The target was Cas2, the CRISPR-associated endoribonuclease, here from Marichromatium; Cas2 proteins work with Cas1 when bacteria store fragments of invading DNA. The binder was a nanobody of 122 residues, numbered here sequentially along the chain rather than by an antibody scheme. Everything below, structures and outcomes alike, came from computation; nothing was measured in a laboratory.

Target sequence: MARKQLFLLAYDIADDGRRNRVHREATDLGIALQYSVFLIPATVAEIDRFVVLIGGIIDQRADDIRVYPLPSRLEVWRRGRQSLPAGMALEMDGPLGDAVSRLVGNRELD

Starting binder sequence: QVQLVESGGGSVQAGGSLRLSCAASGSISRIYITGWYRQAPGKQRELVAAITTDGRTIYADFVKGRFTISRDNAKNTVYLQMNSLKPEDTAVYYCKAIERTGYVYGRFRFYWGQGTQVTVSS

The predicted pose of the binder on its target:
């Protein structure tokens, strides 16, 4: 089976309804770093499926979607302790959190 | 910069078949996925099927083997063979092409056709 990689998803969606639908799809695949920015542990095939699904949601004239592969060794820097809005918490437990942790070297500065 | 021309829609009785075609022209070298989506009145647009340039296929669950997506790279055309049609398949069907710069990075651009009506009567 293809190995999972780590991808960065960022989007800017003009309509609240479309934005909520894309957010639900992104939450199923990855972990929010901030509003509309996600880390996604996925195979290329899983990213392709995600892009196809959101293609039925977005308005390409108003909306912007970007996906970038991240390096196999990724240093992550955080400063401070911040609360995310409800429903946008960074979850580091469970299968998605485990996959992200295996792919990411973490370094926190408080 | 990408034009998509859909054809093959029409009316058919339940149990019948239709074949949709989507011909692509223009600056198509960066198209990596082409797909069919549909929208019935009062409903949201939903994926039907998609195919990559290297032949991998993606189907929505409701298809359940009734539809087959394929491509003819020489003609830059993607086909949707729809068999065992049901009245609930009545919708406008849209072809969409997805452009990608490089591998899985950068911006995605989406191009679509004007849609073709499929009507399935009971």
């Amino acid at each position: 089976m293809a190995r999972k990689q780590l991808f960065l998803l960022a989007y800017d969606i003009a309509d609240d309804g479309r934005r909520n639908r894309v957010h639900r799809e992104a939450t199923d695949l990855g972990i929010a770093l901030q509003y509309s920015v996600f880390l996604i542990p996925a195979t290329v095939a899983e990213i392709d499926r995600f892009v196809v699904l959101i293609g039925g949601i977005i308005d390409q004239r108003a909306d912007d979607i970007r996906v970038y592969p991240l390096p196999s060794r990724l240093e992550v820097w955080r400063r401070g302790r911040q609360s995310l809005p409800a429903g946008m918490a960074l979850e580091m437990d469970g299968p998605l959190g485990d996959a992200v942790s295996r792919l990411v070297g973490n370094r926190e500065l408080d | 910069q990408v034009q998509l021309v859909e054809s093959g829609g029409g009316s058919v009785q339940a149990g019948g078949s239709l074949r949709l075609s989507c011909a692509a022209s223009g600056s198509i070298s960066r198209i990596y996925i082409t797909g069919w989506y549909r929208q019935a009145p009062g409903k949201q647009r939903e994926l039907v099927a998609a195919i990559t340039t290297d032949g991998r296929t993606i189907y929505a669950d409701f298809v359940k083997g009734r539809f087959t997506i394929s491509r003819d790279n020489a003609k830059n055309t993607v086909y949707l063979q729809m068999n065992s049609l049901k009245p609930e398949d009545t919708a406008v069907y849209y072809c969409k092409a997805i452009e990608r710069t490089g591998y899985v990075y950068g911006r995605f651009r989406f191009y679509w056709g004007q849609g073709t009506q499929v009507t399935v009567s009971s």

The site on Cas2 combined a helical face, running from V44 to G56, with a neighbouring strand from D64 to P69. F7, the loop residues I58, D63 and Q60, and the helical residue R21 completed it. Much of this surface was greasy (V51, V52, I65, V67), with charges set around it: D48, R49, D64 and R66.

The starting nanobody met the helical face with I33, A50, R56 and I58 from its first two loops, and with the framework residues Y37, Q44 and L47. Its long third loop, CDR3, covered the rest. There F108 and F110 lay on hydrophobic target residues, R107 formed a salt bridge with D64, and the backbones of G106 and F108 bonded to the strand at V67 and I65. In each trial below, "the parent" is the best design up to that point.

## Trial 1: I33F

I33 sat in CDR1 and packed against the target's D48 and V52. This substitution exchanged a branched aliphatic side chain for a larger, aromatic one. The I33F variant was predicted to be a weaker binder than the parent, so I33 stayed. F33 still reached D48 and V52, but elsewhere the binder's F108 lost its packing on I65 and F110 its packing on V51. The added bulk probably disturbed a fit that isoleucine already satisfied.

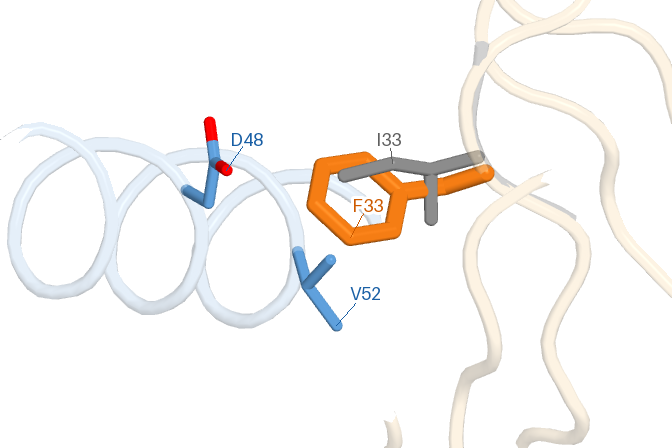
Close-up of I33F beside the target's D48 and V52, with the old side chain gray, the new one orange and the target's residues blue. These views use one predicted model apiece and draw its polar contacts as dashes; the text goes by what most predictions agree on, which may be fewer bonds.

## Trial 2: Y59N

Y59, at the end of CDR2, made only glancing contact with the target's R49. The substitution replaced its large ring with a small polar amide. The complex with Y59N was likely no different from the parent's, by the model's estimate, and the parent was kept. N59 bonded to R49 through its backbone. Because that contact did not use the side chain, the change of side chain probably mattered little.

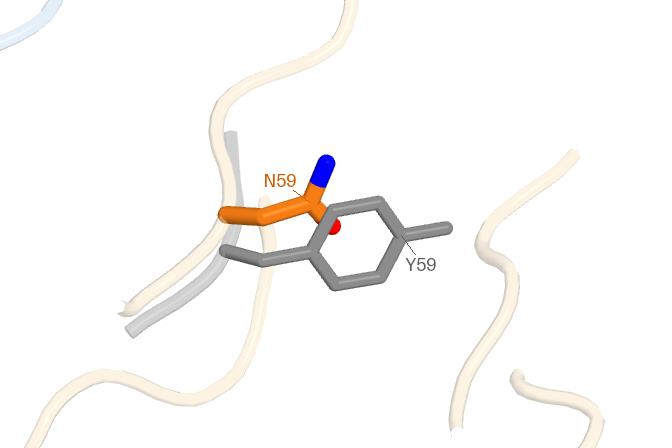
Close-up of Y59N, where no target residue lies near enough to be drawn.

## Trial 3: I98S

I98 in CDR3 rested on the target's V51 and V52, a greasy patch. Serine is smaller and polar. In this model, I98S appeared to leave the binder no better or worse at binding the target, and it was not carried forward. S98 had no lasting contact of its own, and F110 came away from V51. In return, the binder's Y32 packed on D48 and the backbone of F110 bonded to Q60. Those gains may have offset the lost hydrophobic contact.

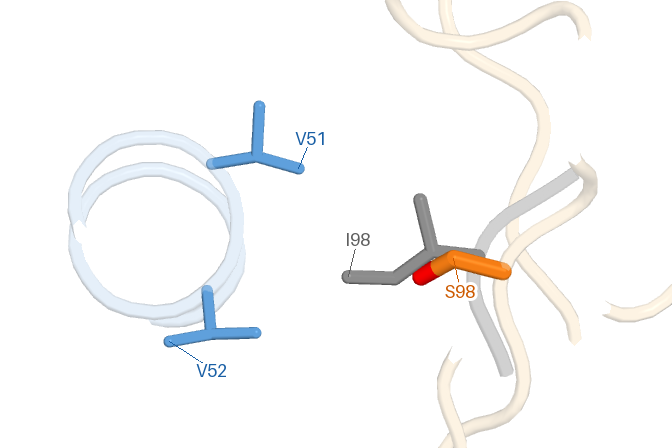
Close-up of I98S beside the target's V51 and V52.

## Trial 4: G106Q

G106, near the tip of CDR3, paired backbone to backbone with the target's V67. The substitution gave this position a long polar side chain. I'd call G106Q neutral for predicted binding, and the parent stood. The pairing with V67 survived. Y105 gained packing on R66 and the F110 backbone a bond to Q60, while F108 lost its backbone bond to I65. Since the main contact at 106 came from the backbone, a side chain there could probably be tolerated.

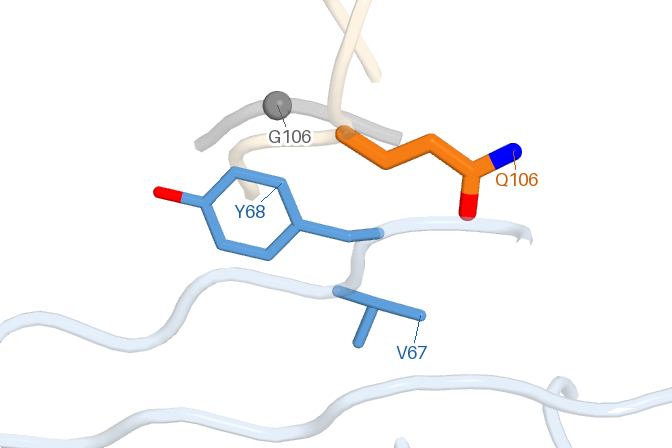
Close-up of G106Q beside the target's V67 and Y68.

## Trial 5: R100N and F110V

Two CDR3 residues changed together. R100 only grazed the target's D48, whereas F110 packed broadly on V51, G55, I58 and Q60. Judged against the parent, the double variant's predicted hold on the target was looser, and neither change was kept. N100 touched nothing steadily, and V110 kept only a backbone bond to Q60. Y37 also lost its packing on G55 and G56, and Q44 its hydrogen bond to R21. The smaller, non-aromatic valine probably covered less of the surface, though the pair was not separated.

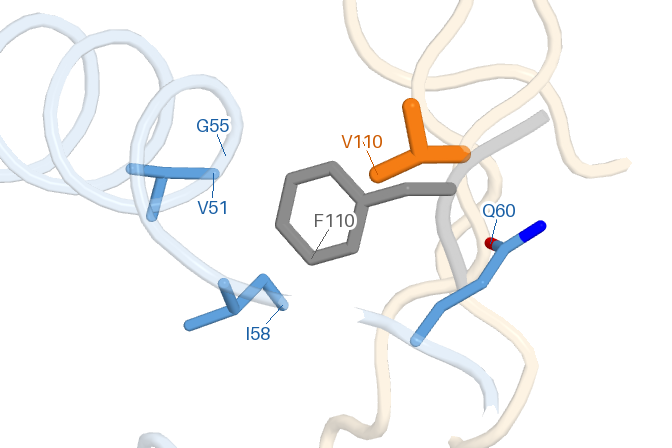
Close-up of F110V beside the target's V51, G55, I58 and Q60.

## Trial 6: V104N

V104 in CDR3 sat at the margin of the contact, lightly touching the target's V67 and P69. Asparagine is similar in size but polar. The predicted outcome of V104N was a stabilized complex, and the variant became the new parent. N104 packed on P69, a modest change in contact. A polar side chain may simply have suited this marginal position better than a greasy one, but the contacts alone do not settle it.

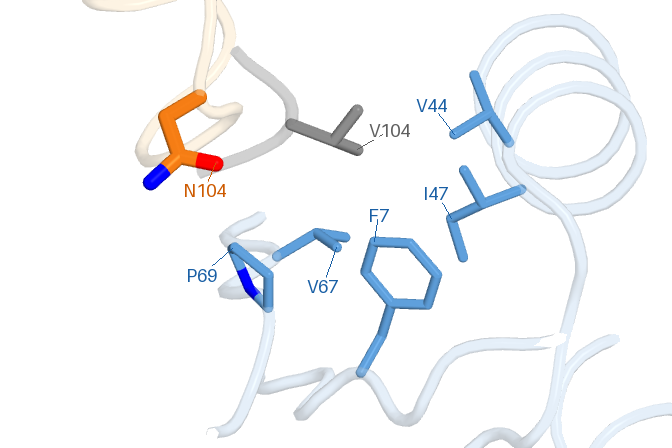
Close-up of V104N beside the target's F7, V44, I47, V67 and P69.

## Trial 7: N104S and G106Y

The new N104, packed on the target's P69, was changed to the smaller serine. G106, still paired with V67 through its backbone, received a large aromatic side chain. The double variant was predicted to be no different from the parent in binding, so the parent remained. S104 touched Y68 and P69 only lightly, while Y106 kept the backbone pairing and added packing on V67 and P69. Meanwhile Y105 gave up F7, I47 and its hydrogen bond to D48, and packed on R66 and Y68 instead. Gains and losses plausibly cancelled.

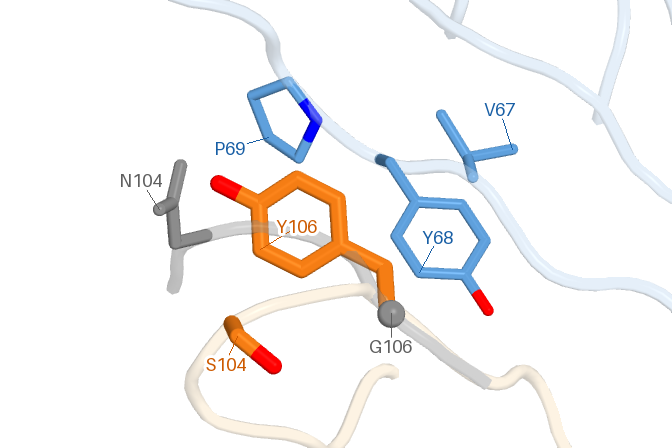
Close-up of G106Y and N104S beside the target's V67, Y68 and P69.

## Trial 8: R109Y

R109, late in CDR3, had no steady contact with the target. The substitution removed its positive charge and put an aromatic ring in its place. The complex with R109Y was likely no different from the parent's, according to the model, and R109 was retained. Y109 found no steady contact either. Small gains appeared elsewhere, Y37 on V52 and R107 on D64. With no target partner before or after, position 109 probably had little influence.

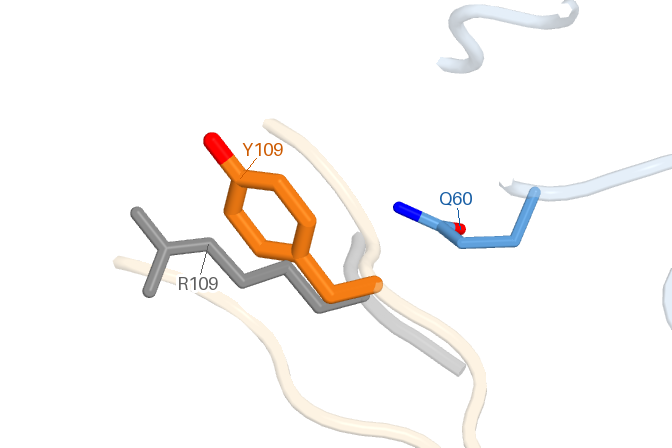
Close-up of R109Y beside the target's Q60.

## Trial 9: N104V and R107E

N104V put back the valine of the starting design, in place of the asparagine that packed on the target's P69. R107E reversed a charge: R107 had formed a salt bridge with D64 while also packing on R66, a residue of like charge. In this model, the pair appeared to leave the binder worse at binding the target, and it was dropped. V104 packed on Y68, and E107 formed a salt bridge with R66 in exchange for the one with D64. Y105 lost its hydrogen bond to D48. Glutamate's negative charge was probably unwelcome near D64, but the valine may have contributed to the loss too.

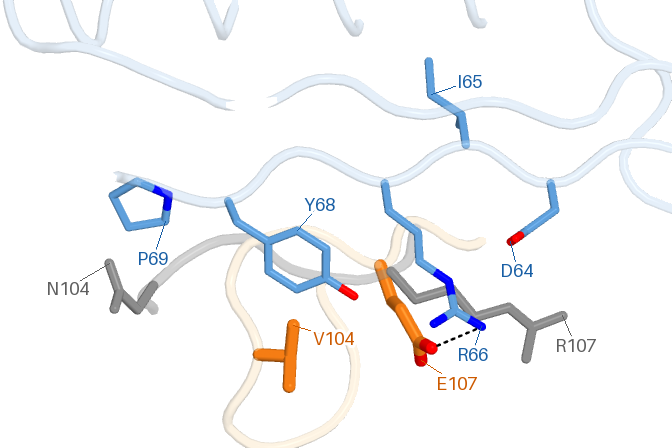
Close-up of R107E and N104V beside the target's D64, I65, R66, Y68 and P69.

## Trial 10: A50K and F110Y

A50, a small CDR2 residue, packed on the target's V52. F110 lay against G55, I58 and Q60. The substitutions put a long, charged side chain at 50 and added a hydroxyl to the ring at 110. I'd call this pair a loser for predicted binding, and by a wide margin; the parent was kept. The model could not place the variant reliably, so its new contacts cannot be read. A lysine facing hydrophobic V52 is a plausible cause, but the two changes were never tested apart.

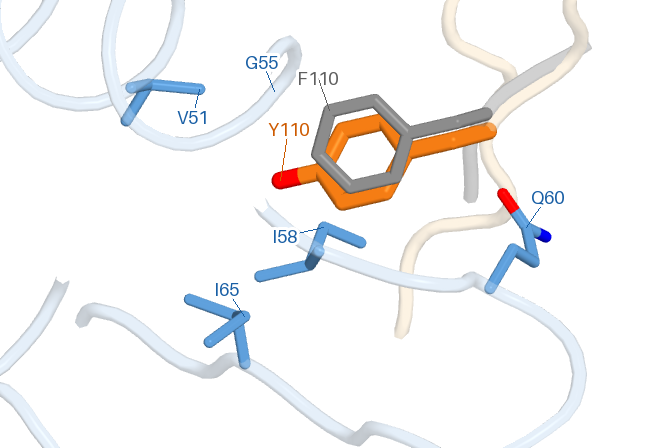
Close-up of F110Y, laid onto the earlier design's pose, beside the target's V51, G55, I58, Q60 and I65.

## Trial 11: R109N and Y111Q

Neither R109 nor Y111, both near the end of CDR3, had a steady contact with the target. Both became uncharged, polar amides. Judged against the parent, the double variant's predicted hold on the target was neither firmer nor looser, and the parent went forward unchanged. N109 and Q111 also stayed clear of steady contact, although Y32 gained packing and a hydrogen bond on D48. Both positions probably lay outside the working interface.

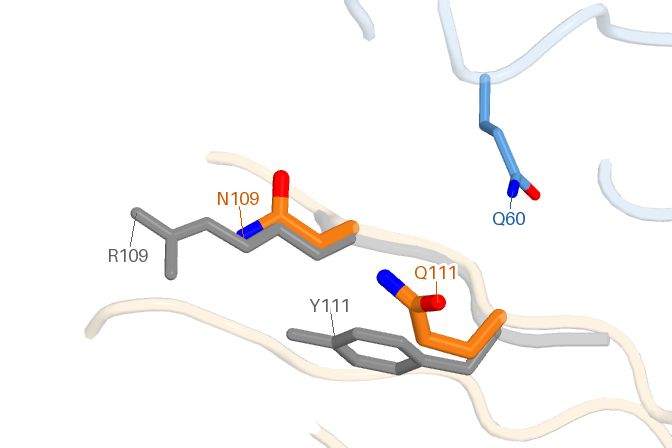
Close-up of Y111Q and R109N beside the target's Q60.

## Trial 12: Y59L

In the current parent, Y59 bonded to the target's R49 through its backbone. Leucine replaced the aromatic side chain with an aliphatic one. The predicted outcome of Y59L was a complex left unchanged, and Y59 stayed. L59 kept the same backbone bond, while Y37 gained packing on V52 and Y105 on P69. As with asparagine here, the contact that counted probably did not depend on the side chain.

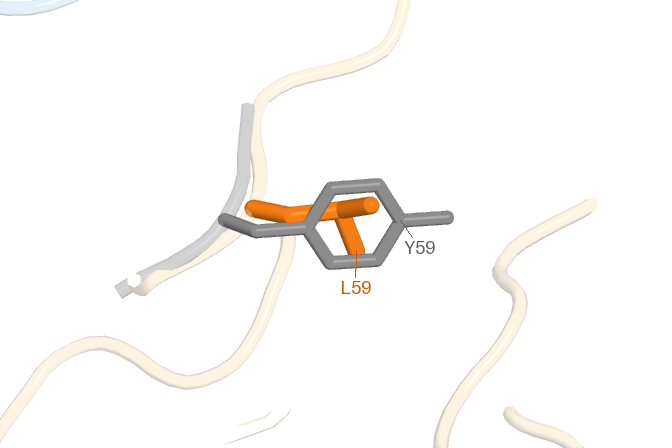
Close-up of Y59L, where no target residue lies near enough to be drawn.

## Trial 13: N104S

Here the serine at 104 was tried alone. N104 packed on the target's P69, and serine offered a shorter polar side chain. The N104S variant was predicted to bind no differently from the parent, which was retained. S104 still packed on P69. Both residues are small and polar, which probably explains why they were interchangeable.

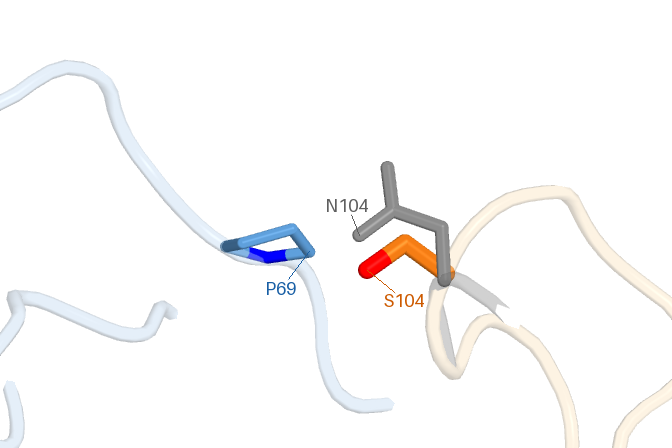
Close-up of N104S beside the target's P69.

## Trial 14: Y59D

Y59 again held the target's R49 through its backbone. Aspartate brought a negative charge close to that positive residue. The complex with Y59D was nevertheless likely no different from the parent's in the model, and the parent stood. D59 kept the backbone bond but showed no salt bridge to R49, so the new charge probably had little to act on.

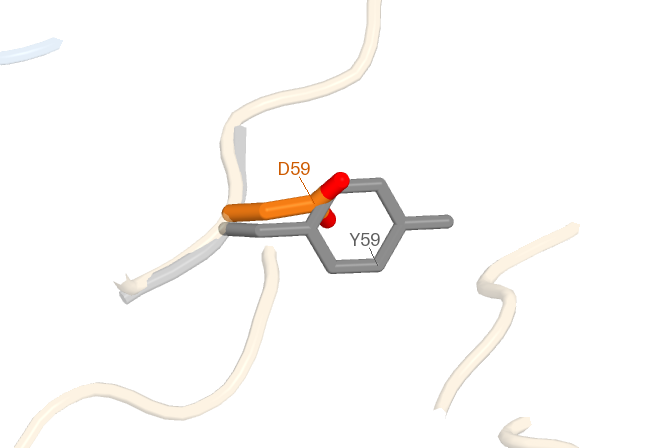
Close-up of Y59D, where no target residue lies near enough to be drawn.

## Trial 15: K96M and T101S

K96, at the start of CDR3, packed on the target's G55 and hydrogen-bonded to its backbone. T101 had no steady contact. The substitutions replaced a charged side chain with a flexible, uncharged one and trimmed a methyl group from the other. In this model, the pair appeared to leave the binder better at binding the target, and both changes were carried into the new parent. M96 still packed on G55 without the hydrogen bond, S101 remained free of contact, and R45 gained a bond to the backbone of G56. Losing a charge that had no acidic partner may have helped, but the pair was not split.

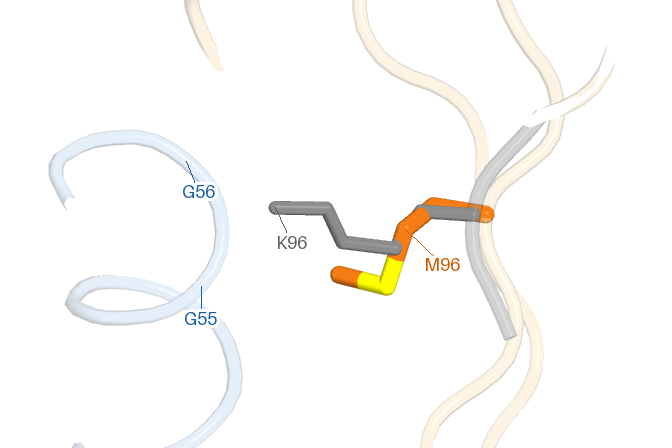
Close-up of K96M beside the target's G55 and G56.

## Trial 16: I28T

I28, in CDR1, had no steady contact with the target. Threonine made the position polar while keeping it branched. I'd call I28T neutral for predicted binding, and I28 was kept. T28 touched nothing steadily either, which fits a position outside the interface.

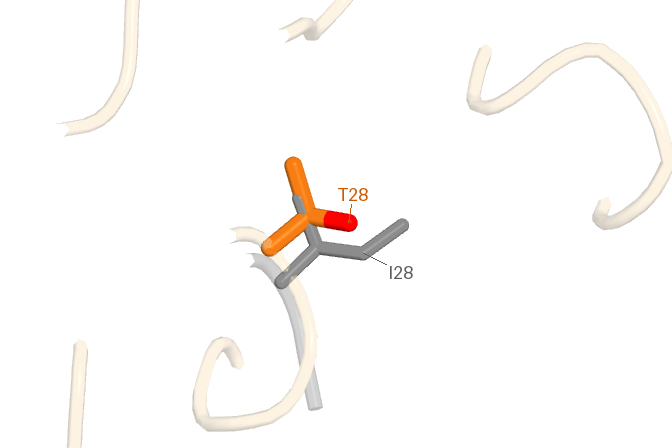
Close-up of I28T, where no target residue lies near enough to be drawn.

## Trial 17: F108L

F108, in the middle of CDR3, packed on the target's V51, I65 and V67. Leucine kept the position hydrophobic but gave up the aromatic ring. Judged against the parent, the F108L variant's predicted hold on the target was firmer, and it became the new parent. L108 packed on V51 alone and paired with I65 through its backbone. Y32 gained packing and a hydrogen bond on D48, and R107 packed on D64, while N104 lost P69. A smaller hydrophobic residue may have let its neighbours settle better.

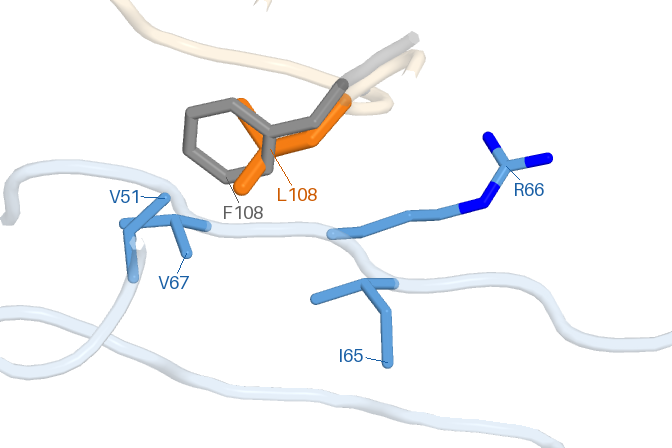
Close-up of F108L beside the target's V51, I65, R66 and V67.

## Trial 18: Y32M and Y59W

Y32, in CDR1, now packed on the target's D48 and hydrogen-bonded to it; methionine cannot supply that bond from its side chain. Y59 held R49 through its backbone and was changed to a larger aromatic. The predicted outcome was a complex left unchanged, so neither substitution was adopted. M32 barely met D48, and W59 kept the backbone bond. I58 gained packing on D48 and N104 on P69, which may have made up for the lost bond.

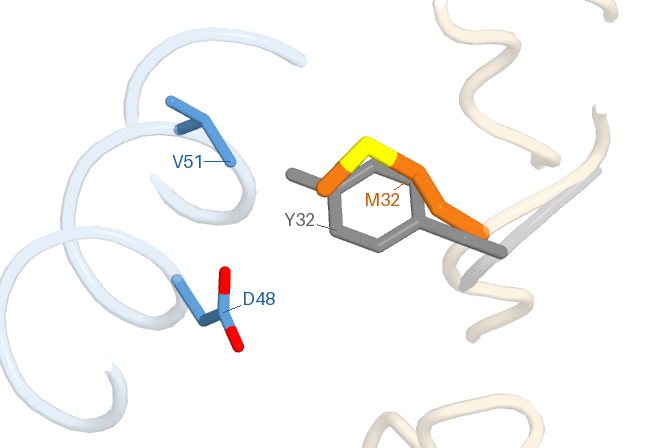
Close-up of Y32M beside the target's D48 and V51.

## The design that stood at the end

The best design was the parent set in trial 17. It carried V104N, K96M, T101S and F108L, and was predicted to bind far better than the starting nanobody.

Final binder sequence: QVQLVESGGGSVQAGGSLRLSCAASGSISRIYITGWYRQAPGKQRELVAAITTDGRTIYADFVKGRFTISRDNAKNTVYLQMNSLKPEDTAVYYCMAIERSGYNYGRLRFYWGQGTQVTVSS

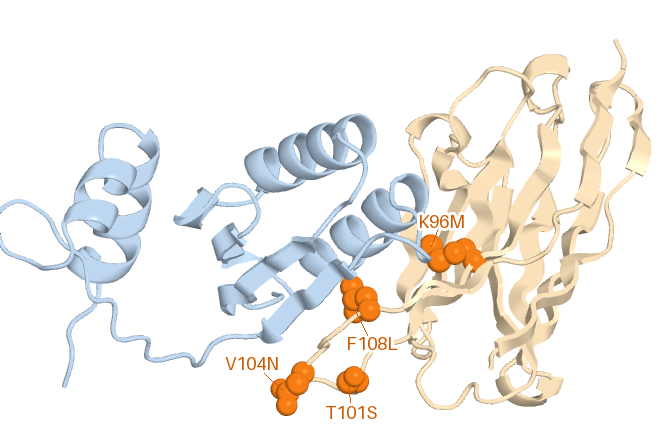
The whole final complex, with the target pale blue, the binder pale orange and the side chains that differ from the start shown as orange spheres.

## What this target wants from a binder

The predictions favored a hydrophobic centre on V51, V52, G55 and I65, with polar and charged contacts around it. Position 33 preferred isoleucine to phenylalanine. Position 108 did better with leucine than with phenylalanine, so more aromatic bulk was not always an advantage. At 110, phenylalanine is the one to keep: designs with valine or tyrosine there fared worse, although each carried a second change. A50 is best left small, with the same caution, because lysine was tried only alongside F110Y.

R107 should stay positive to face D64; its reversal to glutamate coincided with a loss, though N104 changed as well. Position 104 favored small polar residues, asparagine or serine, over valine. Methionine at 96 looked useful, but it arrived together with T101S.

Other positions gave more freedom. At 59, every side chain tried was tolerated, apparently because the backbone held R49. Position 106 accepted glutamine, and also tyrosine when paired with N104S, while its backbone kept V67. Positions 28, 109 and 111 had no steady contacts and offered little leverage. I98S was neutral too, so even a residue resting on the greasy patch was not always essential. The predictions therefore favor protecting the fit around 33, 50 and 110 and the charge at 107, and looking for gains in well-sized CDR3 side chains rather than in bulk or new charge.